# Editing a nanobody against an Erythrobacteraceae transcriptional regulator

The target was a transcriptional regulator from Erythrobacteraceae, possibly one domain of it.

Target sequence: MDVRTRLATNMKALRKARGWSQEALADEAGLDRTYVSGIERKVKNPTITVIERIAVALGCPLGELLD

Starting nanobody, numbered sequentially along the chain: QVQLVESGGGLVQAGGSLRLSCAASGNTSNIFAMGWYRQTPGSQRELVATIRYGSTSEAGNTNYVDSVKGRFTISGDNAKNTVYLQMSSLKPEDTAVYYCNLIKVDYDEGDVDEYWGQGTQVTVSS

Folding the sequences together gives this model.
């Protein structure tokens, strides 16, 4: 399974576990909702800095998003 | 296919306590998280508490909505695939239907699936 699929799957699971929509995650991470959607649809290749912002928003280590 | 059965709801006086239970059955492999949501008529379902079964060794990773922090405690019994919500210092505004939620992750397919119980009514009288 490629890294974009791992990121999309883990990100979706983690935000759902917080009861968050894509918009709620985007607001917390300081991202556009459409960009969050693009990551989950695997049509974006985010920078490691963007991935770190998502991890901070979700309150999880960076490795949990990529594992 | 997962079935969720809630129990423990009812009528209680303000300041009282209730313990909700939710048992998962069926295909209970790959559980990522379980939790509780609540809903009043005319509103969207809101998160109350979740607990992670996660890929980490950190059992008891929990998340609470601010309005219940210090009053409600979520816990799990992994051997029974059961999650509990201990509700203390109940207030009339806690009155709602409480739903159990279960999240499964299928890493082979990249799927995240949610399952819901039928709900249990909690009514807090003043």

All structures and binding effects described here came from computational prediction rather than laboratory measurement.

## Trial 1: T56Q

The binder's T56, in CDR2, had no steady contact with the target. The T56Q variant's predicted grip was no tighter or looser than before. Glutamine found no partner either, and the starting design remained the running best.

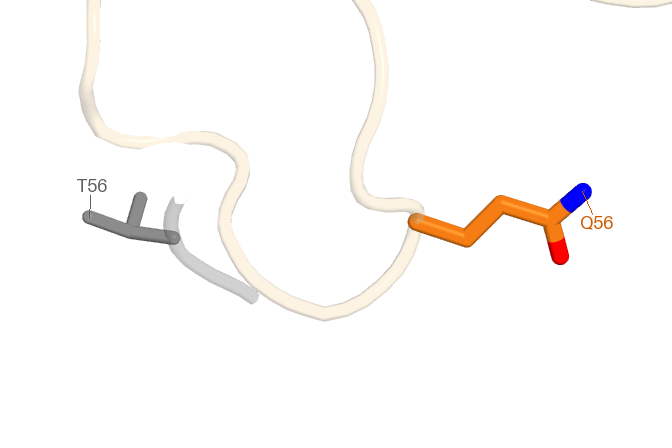
T56Q with the old binder overlaid on the new pose, old side chain gray and new orange; target residues, blue in other close-ups, are too distant to be drawn. These views use one predicted model apiece and draw its polar contacts as dashes; only those that persist from model to model count as bonds in the text.

## Trial 2: R52W

R52, also in CDR2, formed a salt bridge with target E64. Against the running best, R52W was predicted to bind better, and it was kept.

Tryptophan lay against target L14, A17, C60 and E64, while binder S55 gained hydrogen bonds to target E64 and D67. Covering this largely nonpolar patch with a broad ring was probably worth more than the charge pair.

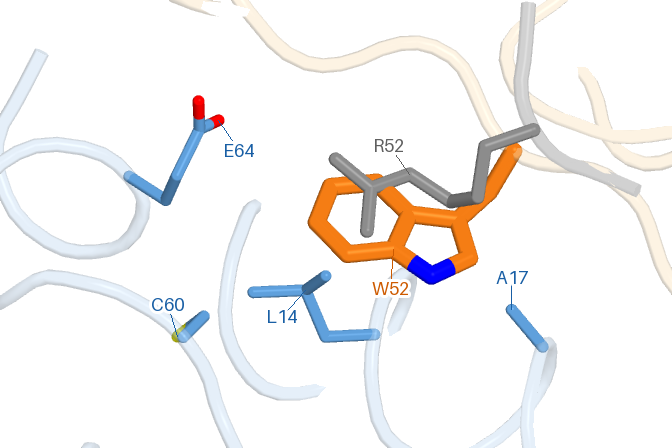
R52W with target L14, A17, C60 and E64.

## Trial 3: F32H and S55H

F32 in CDR1 rested on target A13 and L14, and S55 in CDR2 hydrogen-bonded to target E64 and D67. With F32H and S55H in place, predicted binding fell far below the running best, and both were dropped.

H32 made no steady contact, and H55 still reached target D67 but lost the bond to E64. A polar histidine may suit the A13 and L14 surface poorly, though neither edit was tried alone.

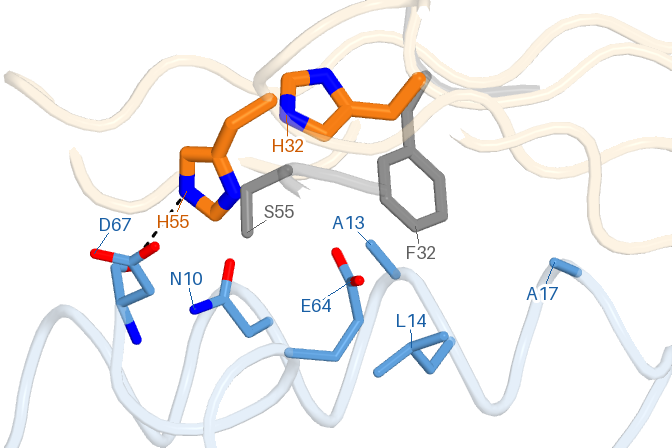
F32H and S55H with target N10, A13, L14, A17, E64 and D67.

## Trial 4: W52R and T56G

Binder W52 covered the target patch around L14, and T56 by now hydrogen-bonded to target E64. Comparing W52R plus T56G with the running best, the predicted advantage went to the running best, which stayed.

Arginine recovered its salt bridge and touched target L14, but lost A17 and C60. Glycine made no steady contact, and binder S55 lost its bonds. This fit a preference for tryptophan, although removing the threonine hydroxyl may also have mattered.

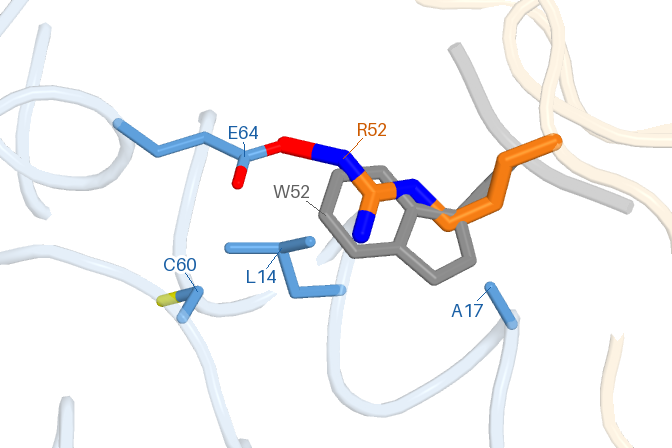
W52R with target L14, A17, C60 and E64.

## Trial 5: D106N

D106 in CDR3 had no consistent partner on the target. With D106N, the modelled binder gripped about the same, so the edit was set aside. Asparagine was equally unengaged, suggesting that the charge mattered little, and binder S55 stopped packing against target D67 at no evident cost.

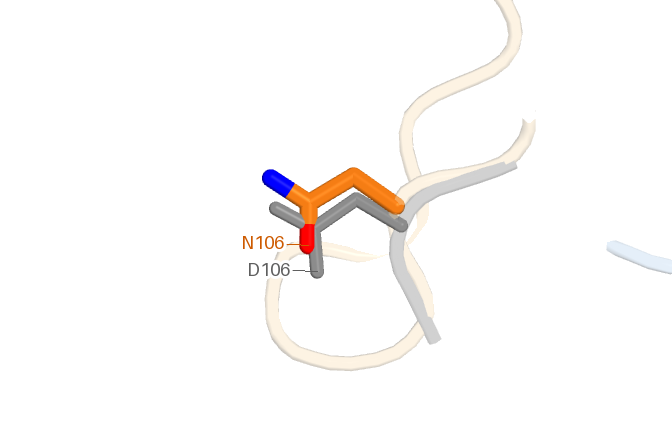
D106N, with no target residue near enough to draw.

## Trial 6: A33Q and E114D

A33 in CDR1 only grazed target A17, while E114 in CDR3 leaned on target K16 and formed a salt bridge with it. The predicted grip with A33Q and E114D was far looser, and neither was kept.

The variant could not be placed reliably on the target, leaving no contacts to interpret. Glutamine might have crowded the interface, or the shorter aspartate might have fallen short of the lysine.

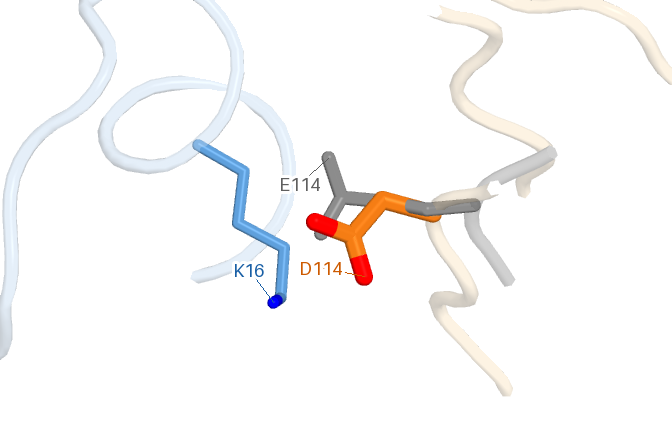
E114D with target K16.

## Trial 7: F32Y

This edit added a hydroxyl to binder F32, the ring on target A13 and L14. In predicted binding, F32Y came out roughly equivalent to the running best, so phenylalanine stayed.

Tyrosine held both contacts, although binder S55 let go of target D67. The shared six-membered ring was apparently what counted.

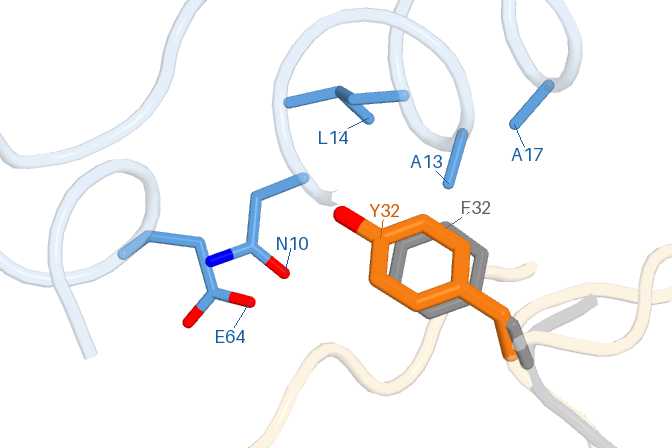
F32Y with target N10, A13, L14, A17 and E64.

## Trial 8: V105K

V105 in CDR3 only brushed target T9 and A13. With V105K in place, the binder was predicted to outperform the running best, and replaced it.

Lysine lay along T9, N10 and A13 of the target helix and hydrogen-bonded to N10. Binder D111 gained a salt bridge with target K12, and binder N63 a hydrogen bond to the backbone of target A17, while some packing elsewhere was lost. Lysine's long stem and polar tip probably reached what valine could not.

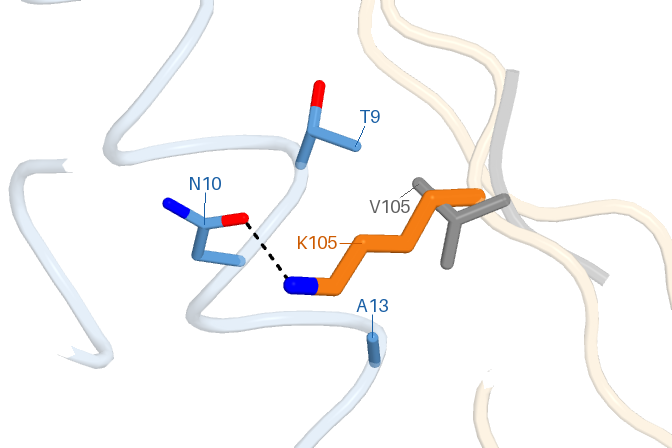
V105K with target T9, N10 and A13.

## Trial 9: D106N

Next to the new lysine, binder D106 lightly touched target T9. D106N versus the running best was a predicted tie, and aspartate stayed.

Asparagine made the same glancing contact. Elsewhere, binder N63 gained a hydrogen bond to the target backbone, while binder Y37 lost one and W52 lost some packing, with no clear net effect.

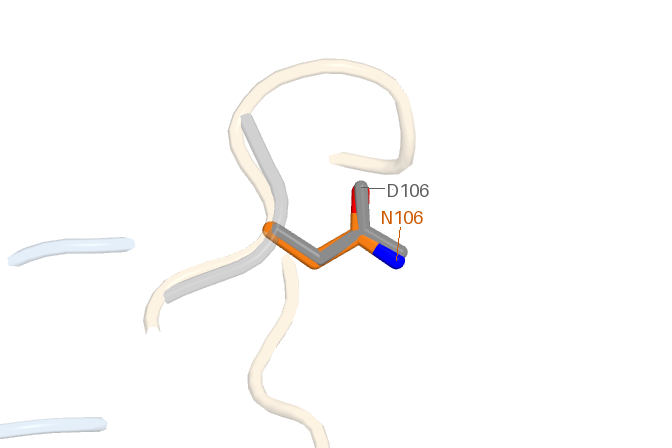
D106N, with no target residue within drawing distance.

## Trial 10: K105Q

Binder K105 spanned target T9, N10 and A13. With K105Q, the binder was predicted to grip worse, so lysine was retained.

Glutamine kept the hydrogen bond to target N10 but no longer packed against it, and binder W52, N63 and Y107 also lost contacts. The bond alone seemed insufficient, and lysine's length or charge may explain its edge over both glutamine and valine.

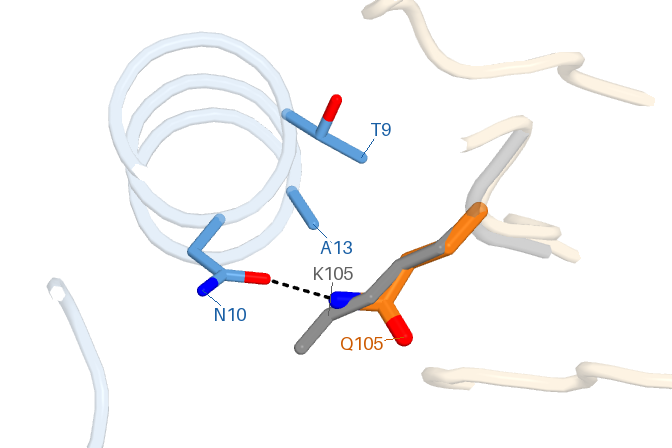
K105Q with target T9, N10 and A13.

## Trial 11: D106N and G110V

In CDR3, D106 grazed target T9, and G110 skimmed target T5, A8, T9, E40 and K42. The predicted grip with D106N and G110V was tighter than before, and both were carried forward.

V110 settled against target K42, while N106 remained marginal. Binder W52 picked up target C60, and binder N63 lost its bond to target A17. Since D106N alone had tied on this same background, valine was the likely contributor, perhaps by meeting the lysine's hydrocarbon stem or stiffening the loop.

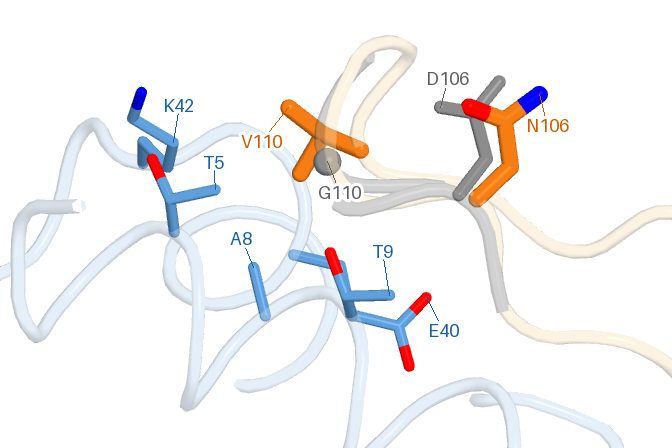
G110V and D106N with target T5, A8, T9, E40 and K42.

## Trial 12: E114W

By this point, binder E114 scarcely reached target K16. Set against the running best, E114W gave worse predicted binding and was discarded.

Tryptophan did rest on K16, but binder Y37 lost its hydrogen bond to that residue's backbone, and binder W52 lost target C60 and E64. The bulky ring may have shifted the pose, at a cost that new contacts from binder V110 did not repay.

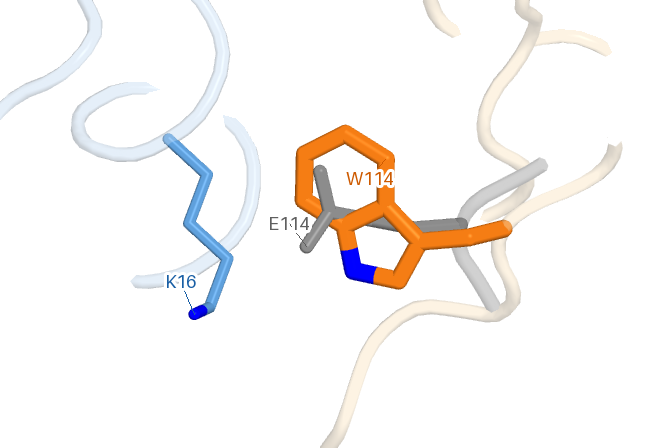
E114W with target K16.

## Trial 13: W52R and V110G

These reversions removed binder W52 from target L14, A17, C60 and E64, and binder V110 from target K42. With both in place, the binder was predicted to underperform the running best, which stood.

Arginine made only its salt bridge to target E64, and glycine a backbone hydrogen bond to target K42. CDR3 gained other backbone bonds, but binder Y37, L47 and S55 lost contacts. The polar gains apparently did not offset the losses, though the two edits' shares could not be separated.

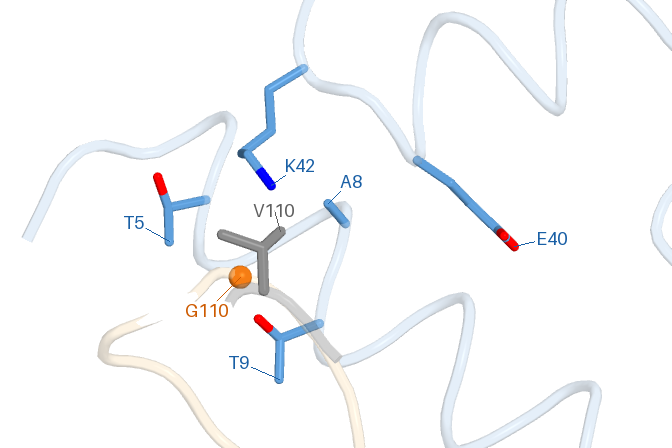
V110G with target T5, A8, T9, E40 and K42.

## Trial 14: Y107N

Y107 in CDR3 lay across target M1, R6, T9 and N10 and hydrogen-bonded to N10. Between Y107N and the running best, computed binding favored the running best, so tyrosine stayed.

Asparagine held none of those contacts, and binder K105 stopped packing against target N10. The small amide was probably too short to span this surface.

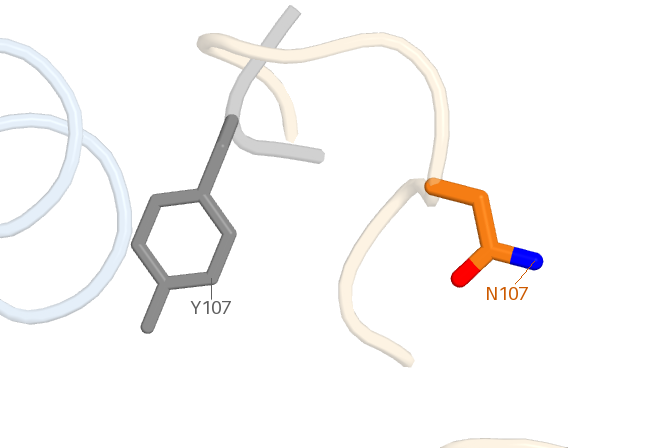
Y107N with the old binder overlaid on the new pose and no target residue close enough to draw.

## Trial 15: F32I

Binder F32 still sat on target A13 and L14. With F32I, the binder was predicted to grip far worse, and the edit was rejected.

Isoleucine touched the same residues, so the local contacts did not explain the drop. Contacts shifted elsewhere, with framework Y37 and L47 losing their holds on target K16 and R18. Given that tyrosine was tolerated, a flat ring may seat the binder in a way a branched chain cannot.

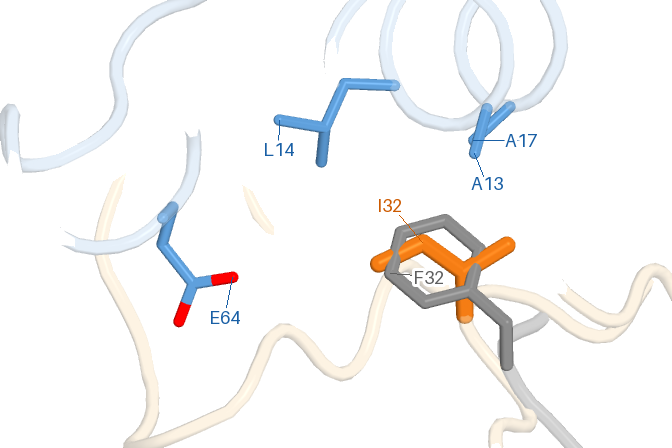
F32I with target A13, L14, A17 and E64.

## Trial 16: D111W

D111 in CDR3 formed a salt bridge with target K12. The D111W variant's predicted grip was far looser, so aspartate stayed.

Tryptophan merely brushed target T9. Losing the charge pair was the likely cause, despite added packing from binder I103 and V110.

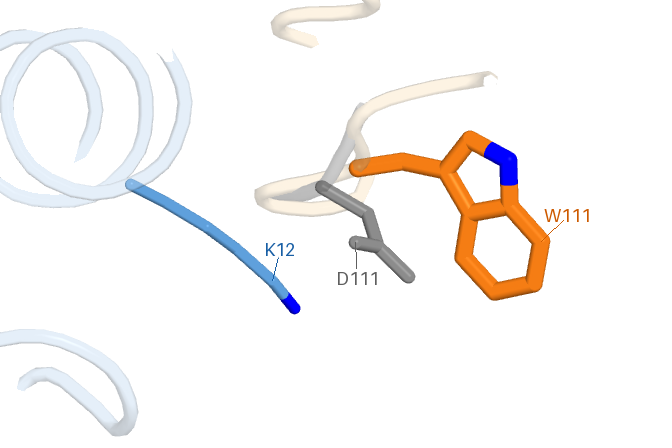
D111W with target K12.

## What this target wants from a binder

The overall best came from trial 11 and carried R52W, V105K, D106N and G110V. It was predicted to bind far better than the start, with a confidently modelled interface.

Final sequence: QVQLVESGGGLVQAGGSLRLSCAASGNTSNIFAMGWYRQTPGSQRELVATIWYGSTSEAGNTNYVDSVKGRFTISGDNAKNTVYLQMSSLKPEDTAVYYCNLIKKNYDEVDVDEYWGQGTQVTVSS

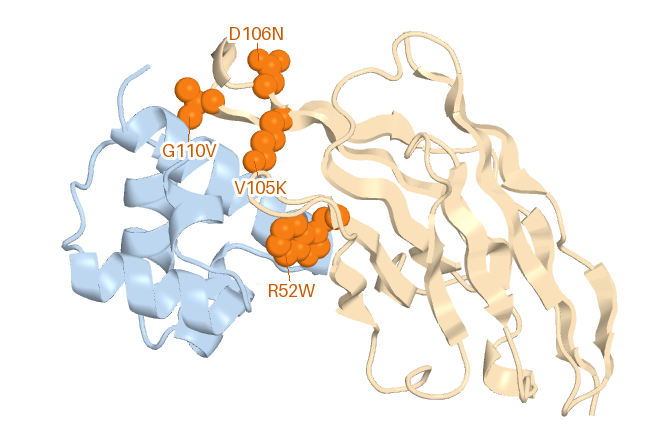
The final complex, target pale blue and binder pale orange, with side chains that differ from the start as orange spheres.

The predictions favored aromatic rings on the target's nonpolar patch: phenylalanine or tyrosine at binder position 32 over target A13 and L14, and tryptophan at 52 over target L14, A17 and C60. Around them, binder Y37 and T50 hydrogen-bonded to the target backbone, and binder S55 and T56 to target E64.

In CDR3, they favored a long lysine at 105 and a broad tyrosine at 107, both against target T9 and N10, an acidic side chain at 111 for target K12, and probably valine at 110 against target K42.

They disfavored isoleucine at binder position 32, arginine at 52, shorter side chains at 105 or 107, and tryptophan at 111 or 114. F32H with S55H, and A33Q with E114D, were strongly disfavored as pairs.